# A minibinder against a SUI1 domain protein

The binder covers a patch of helix and loop on a SUI1 domain-containing protein from Heterotrichida, a surface where acidic side chains lie among aliphatic and aromatic ones. The binder is a helical protein of 75 residues. All structures and binding outcomes here are computational estimates, and none has been measured.

Target sequence: MSFGNSIVDDLEETTNTTNYVHVRIQKRNKRKCLTLIEGMPTDIDLKKVLKYFKKAFSCNGTIVINPETEEKIIQLTGDNRKEVEKFLKEEYIVPENCVKVHGT

Starting binder: QSAVDLLIDYLKENGIPIREELFSGPKGNRFRLRVLRNLRERIEKTSEEGRRLYEAAMAELERLIAEEEAEEASQ

Backbone model:
């Protein structure tokens, strides 16, 4: 049907269908690695989350900024991918299908 | 007691405790809205009371967020 009487129907919509939190490993050597958490929602306080992770997972960590994307990334010492995934799902931070765990 | 608080208490009684206050920043009502929206289907499956409480809490949060944004824009 023609566009003539439905200007409201042609309003621009922002597509936000694939906003994922990525949980990945960065190996430092054969025995040591970092857990990297990218894409956290902007309404969450990453400093509070980091404080919780350090205590709950008995690890250290920091927040860094990707210089190319300006995105904030949580870095944790060790492989905490399973614990982070559990947190994101059990605290309802994102829908369960919006967590991507990478690596082997 | 606010509609949001009533829903959170209801969820706690139904085995869905929410600790959103531990992780939210200055945009706490936006965080609450997003977390509760992620739970919509689970809440609606609990009972008709859950559905009513969800609708009331979401309406309250949307109003509060709109008021907060209006105040910020007038600064």
């Amino acid at each position: 049907m023609s566009f003539g009487n439905s200007i409201v129907d042609d309003l621009e919509e922002t597509t936000n269908t694939t906003n994922y939190v990525h949980v990945r490993i960065q190996k430092r050597n054969k025995r040591k690695c970092l857990t990297l958490i990218e894409g956290m929602p902007t309404d969450i306080d990453l400093k509070k989350v980091l404080k919780y992770f350090k205590k709950a997972f008995s690890c250290n960590g920091t927040i860094v900024i990707n210089p190319e994307t300006e995105e904030k990334i949580i870095q944790l010492t060790g492989d905490n991918r399973k614990e982070v995934e559990k947190f994101l799902k059990e605290e309802y931070i994102v829908p369960e299908n919006c967590v991507k765990v990478h690596g082997t | 007691q606010s509609a949001v608080d009533l829903l959170i208490d209801y969820l706690k009684e139904n085995g869905i405790p929410i600790r959103e206050e531990l992780f939210s920043g200055p945009k706490g009502n936006r965080f609450r809205l997003r977390v509760l929206r992620n739970l919509r289907e689970r809440i609606e499956k609990t009972s008709e009371e859950g559905r009513r409480l969800y609708e009331a809490a979401m309406a309250e949060l949307e109003r509060l967020i709109a008021e907060e944004e209006a105040e910020e824009a007038s600064q």

In the starting model, binder F23 lies against target I44, V49, Y52 and F87, while the binder's third helix runs past target D43 and Y92. Each mutant is built on the reference, the best binder so far, and compared with it.

## 1. K27E

Binder K27 sits in a loop and only grazes target D43. The glutamate mutant underperforms badly in silico. No reliable complex is predicted, so its contacts are unknown, but a new negative charge beside an aspartate is plausibly repulsive.

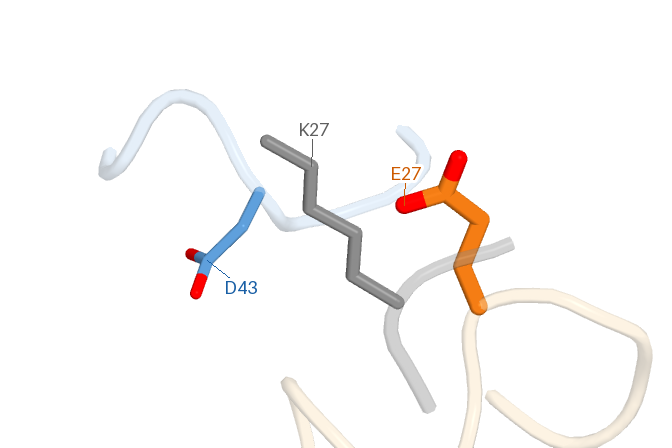
K27E beside target D43, with the old side chain in gray, the new one in orange and the target in blue. The close-ups each come from a single predicted structure, whose polar contacts are dashed; only those that persist from model to model count as bonds in the text.

## 2. L22A, R34A, N38Q, L39F

Binder L22 brushes target K48. In helix 3, R34 forms a salt bridge with target D43 and hydrogen-bonds to the I93 backbone, N38 bonds to the Y92 backbone, and L39 leans on Y92. This mutant is expected to be a much weaker binder. It cannot be placed with confidence; losing the polar anchors is a reasonable suspicion, though no mutation is isolated.

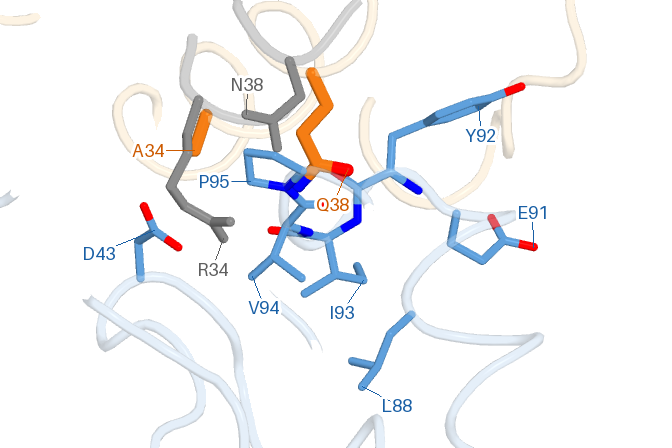
N38Q and R34A overlaid on the reference pose, near target D43, Y92, I93 and P95.

## 3. R34V

Here binder R34 changes alone. Besides its bonds to target D43 and I93, it rests against P41. In silico, the mutant underperforms by a wide margin. Valine only skims these residues, and binder F23 loses its hold on target I44, D45 and V49. A short apolar side chain presumably cannot replace arginine's reach and charge.

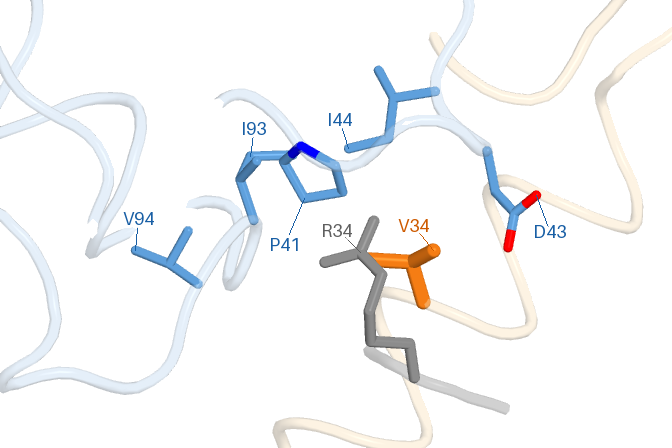
R34V with target P41, D43 and I93.

## 4. F31A, V35F, N38H, R42E

All four lie in binder helix 3. F31 covers target D43, I44 and I93, V35 lightly touches E91 and Y92, and N38 and R42 hydrogen-bond to Y92. Much weaker binding is expected. With no trustworthy pose, blame cannot be assigned, although crowding near target Y92 and a new acid near E91 are candidates.

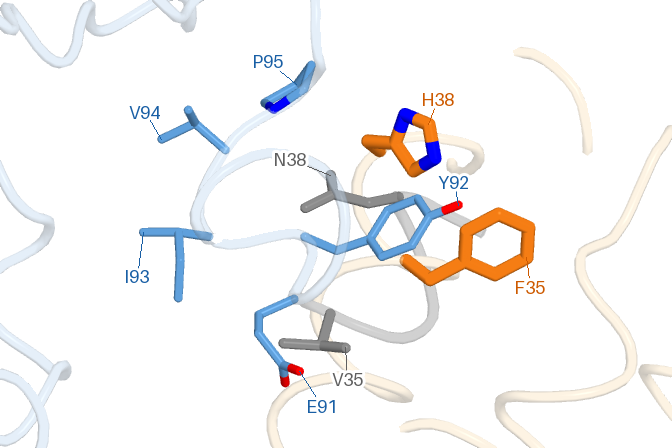
N38H and V35F near target E91, Y92 and I93.

## 5. F23L, S24D, V35I, R42E

Binder F23 fills the hydrophobic patch around target V49 and F87, and S24 makes a backbone hydrogen bond to K48. V35 skirts target Y92, to which R42 is hydrogen-bonded. The combination strongly underperforms in silico and yields no dependable complex. Reduced hydrophobic coverage and added negative charge could both contribute.

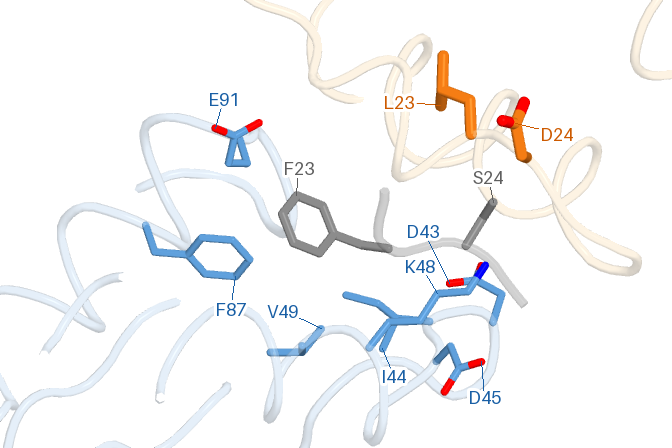
F23L and S24D superposed on the reference pose, with target I44, D45, K48, V49 and F87.

## 6. R19N, F23K, R30H, F31H

Binder R19 pairs with target E91, R30 grazes D43, and both phenylalanines contact I44. The mutant is expected to be a far weaker binder. Its docking is uncertain, but removing a salt bridge while putting polar groups against a hydrophobic surface would probably be costly.

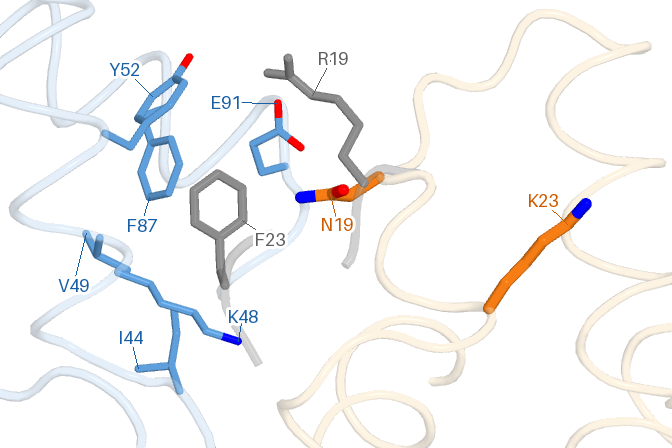
F23K and R19N overlaid on the reference pose, with target I44, V49, Y52, F87 and E91.

## 7. L36F

Binder L36, in helix 3, has no persistent contact with the target. The phenylalanine mutant outperforms the reference by a large margin in silico and takes its place.

F36 makes no steady contact either. Elsewhere, binder K27 settles against target D43, while I16 leaves Y92 and F23 leaves E91. These shifts do not explain the gain well; the ring may act indirectly, through the binder's own packing.

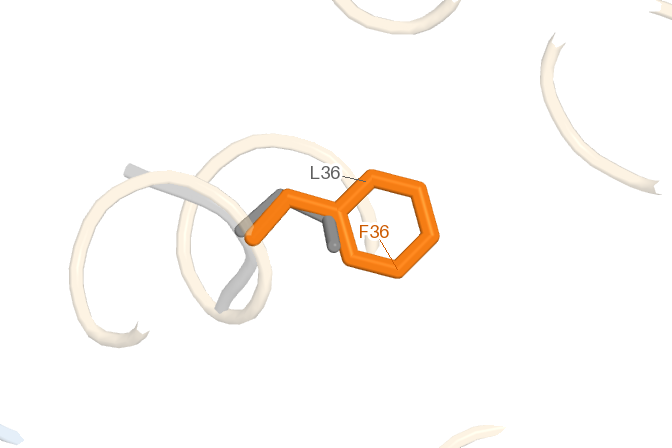
L36F, with no target residue near enough to draw.

## 8. L39Y

Binder L39 rests on target Y92. With tyrosine here, the design is expected to be a much weaker binder. No convincing pose emerges, and the larger ring may simply not fit against Y92.

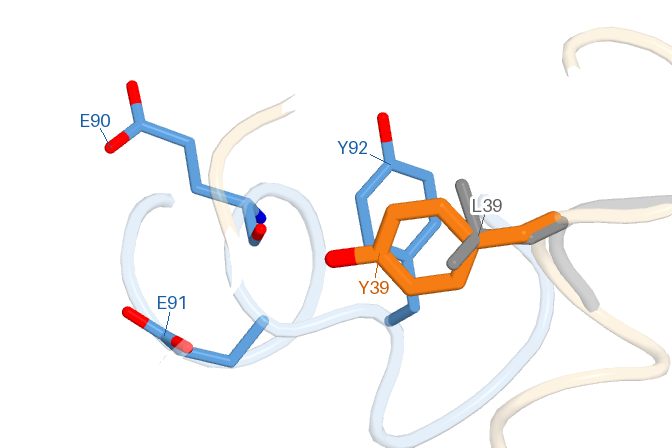
L39Y superposed on the reference pose, beside target E90, E91 and Y92.

## 9. E20D, F31A, L39A, I65V

Binder F31 spans target D43, I44 and I93, and L39 meets Y92. E20 in helix 2 and I65 in helix 4 have no lasting target contact. This mutant outperforms in silico and becomes the reference, with all four mutations carried forward.

A31 still touches target D43 and A39 still touches Y92, while D20 and V65 stay off the interface. Binder L22 takes over the backbone hydrogen bond to target D45 from F23 and lies against K48. F23 withdraws from target V49 and Y52, and R19 adds packing against E91. The smaller side chains may let the binder reseat itself, but no single mutation can be credited. F31A also appeared in mutant 4, a reminder that a group's result says little about each member.

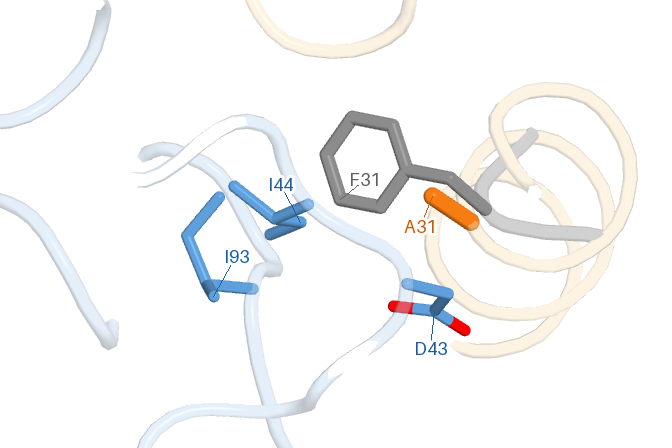
F31A with target D43, I44 and I93.

## 10. L22I, R30L, R34Q, R42D

Binder L22 now bonds to the target D45 backbone and nestles among K48, V49 and F87. R30 skims target D43, R34 bonds to D43 and I93, and R42 to Y92. The expectation is a far weaker binder.

I22 makes only glancing contacts, and Q34 has no steady partner. L30 lies against target D43, and D42 keeps a hydrogen bond to Y92. The losses at 22 and 34 are the likeliest causes, the latter consistent with R34V.

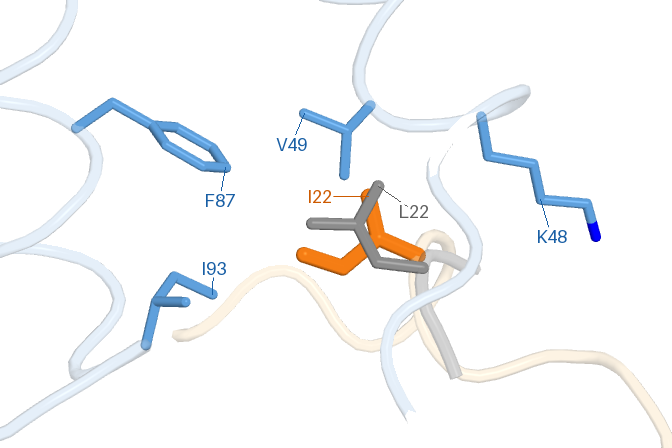
L22I with target K48, V49, F87 and I93.

## 11. K45S

Binder K45, in helix 3, makes no sustained target contact. The mutant performs about the same in silico, and the reference is kept. Serine also stays clear of the target, which probably explains the indifference.

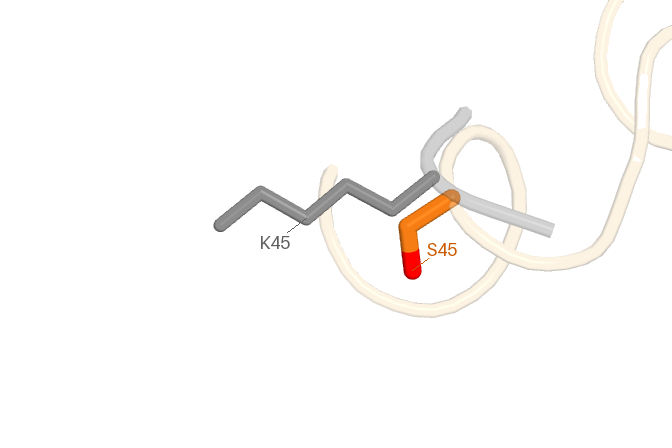
K45S, with no target residue within drawing range.

## 12. R19W

From its loop, binder R19 lies along target Y52 and E91, hydrogen-bonding to the first and forming a salt bridge with the second. Tryptophan here underperforms heavily in silico. It touches Y52 and makes a backbone hydrogen bond to E91, but the salt bridge and the bond to Y52 are gone. Aromatic bulk seems a poor substitute for them.

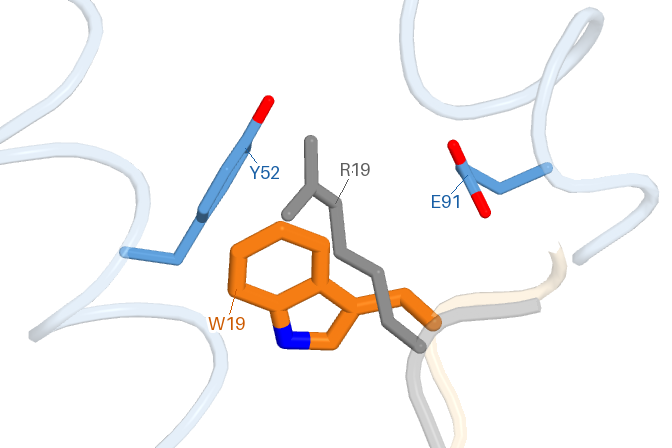
R19W with target Y52 and E91.

## 13. E21D, F23M, V35L, A39T

Binder E21 brushes target K48, F23 contacts I44, and V35 and A39 both sit against Y92. Conservative as they look, these mutations are together expected to give a much weaker binder. The complex is not reliably modelled. Enlarging both side chains at Y92 could crowd it, though the other changes may matter too.

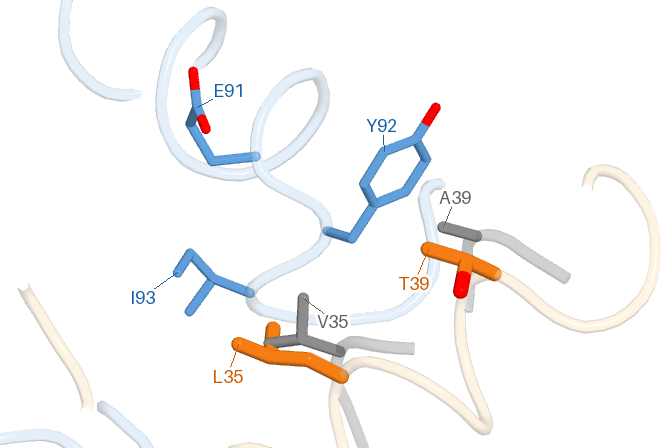
V35L and A39T near target E91, Y92 and I93.

## 14. R19Q

Binder R19, the partner of target Y52 and E91, becomes a neutral polar residue. In silico the mutant greatly underperforms. Glutamine lies against both residues and makes a backbone hydrogen bond to E91, yet lacks the salt bridge and the bond to Y52. Together with R19W, this suggests that the charged guanidinium group is what counts.

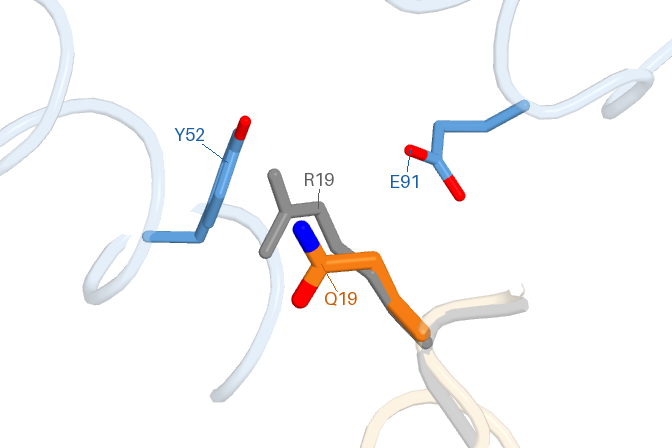
R19Q with target Y52 and E91.

## 15. A31L

Binder A31 touches target D43. The leucine mutant is expected to be a far weaker binder. L31 reaches target I44 as well, but binder L22 loses its backbone bond to D45. Phenylalanine was accommodated at 31 when F23 made that bond, so added bulk probably conflicts with the present arrangement in particular.

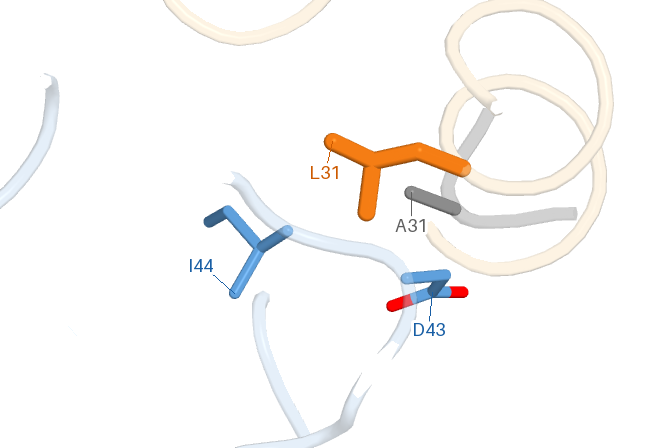
A31L with target D43 and I44.

## 16. V35M

Binder V35 abuts target Y92. Methionine in its place underperforms markedly in silico. It too contacts Y92, and binder R19 gains a backbone bond to target E91, so the contacts do not account for the drop. A long, flexible side chain may fit less snugly than valine.

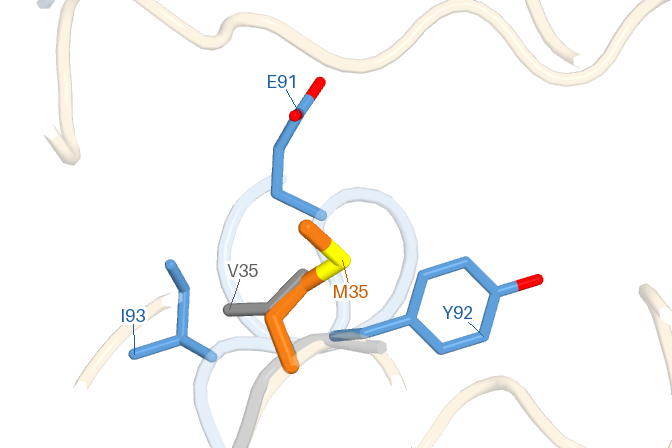
V35M with target E91, Y92 and I93.

## 17. R42L

Binder R42 hydrogen-bonds to target Y92. The mutant is expected to be a weaker binder, though the loss is not a large one. Leucine lies against Y92, as binder I18 now does, but its side chain cannot hydrogen-bond. Apolar contact appears to compensate only partly.

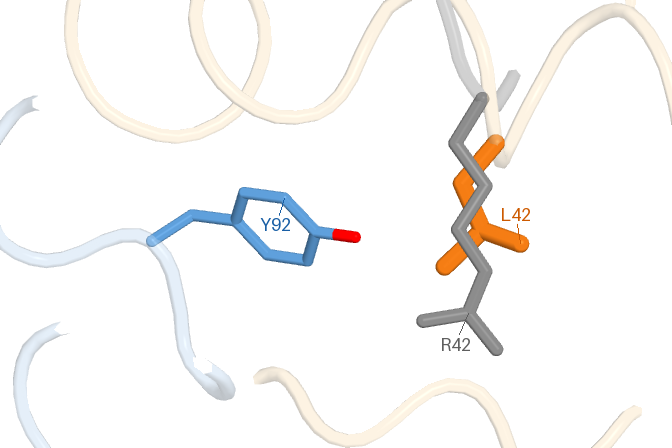
R42L with target Y92.

## 18. I18F

Binder I18 is a loop residue without a stable target contact. This mutant outperforms in silico and becomes the reference. F18 has no steady contact itself, but binder P17 now meets target E91, L22 reaches I44, and R42 lies against Y92 in place of its hydrogen bond. The ring may reposition the loop and its neighbors.

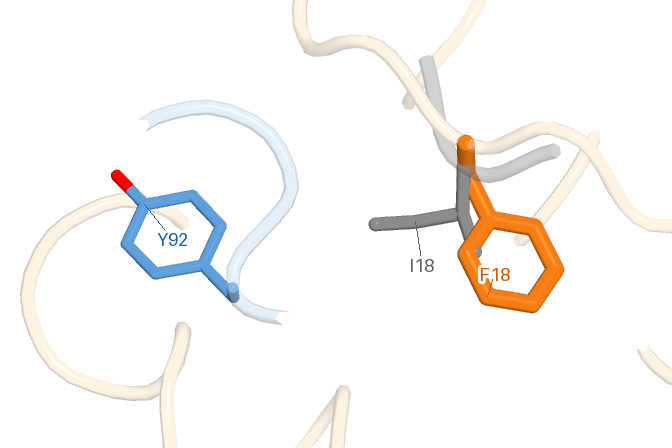
I18F near target Y92.

## The resulting design

The best design is mutant 18, carrying I18F, E20D, F31A, L36F, L39A and I65V. It has a confidently modelled interface and is expected to be a much stronger binder than the starting design.

Final binder: QSAVDLLIDYLKENGIPFRDELFSGPKGNRARLRVFRNARERIEKTSEEGRRLYEAAMAELERLVAEEEAEEASQ

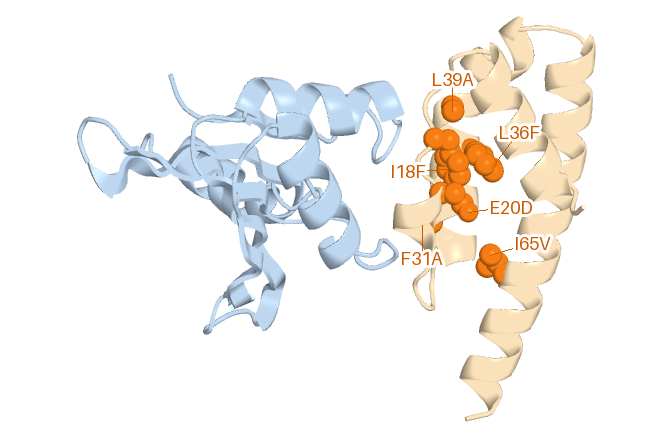
The whole final complex, with the target in pale blue, the binder in pale orange and side chains that differ from the start as orange spheres.

## What this target wants

The predictions favor arginine at binder positions 19 and 34, one engaging target E91 and Y52, the other D43 and the I93 backbone. Between these anchors, the hydrophobic patch of target I44, V49 and F87 suits leucine at binder 22, whose backbone pairs with target D45. Binder F23 adds cover on target I44, and S24 hydrogen-bonds to K48. Near target D43, the models prefer lysine to glutamate at binder 27 and, in the final arrangement, alanine to leucine at 31.

Around target Y92, the favored binder residues are compact V35 and A39, N38 bonding to the tyrosine's backbone, and arginine at 42. Phenylalanines at binder 18 and 36 help in silico without steady target contact, probably by shaping the binder itself. The predictions argue against replacing the anchoring arginines, placing an acid beside target D43, or adding bulk at binder positions 31, 35 and 39.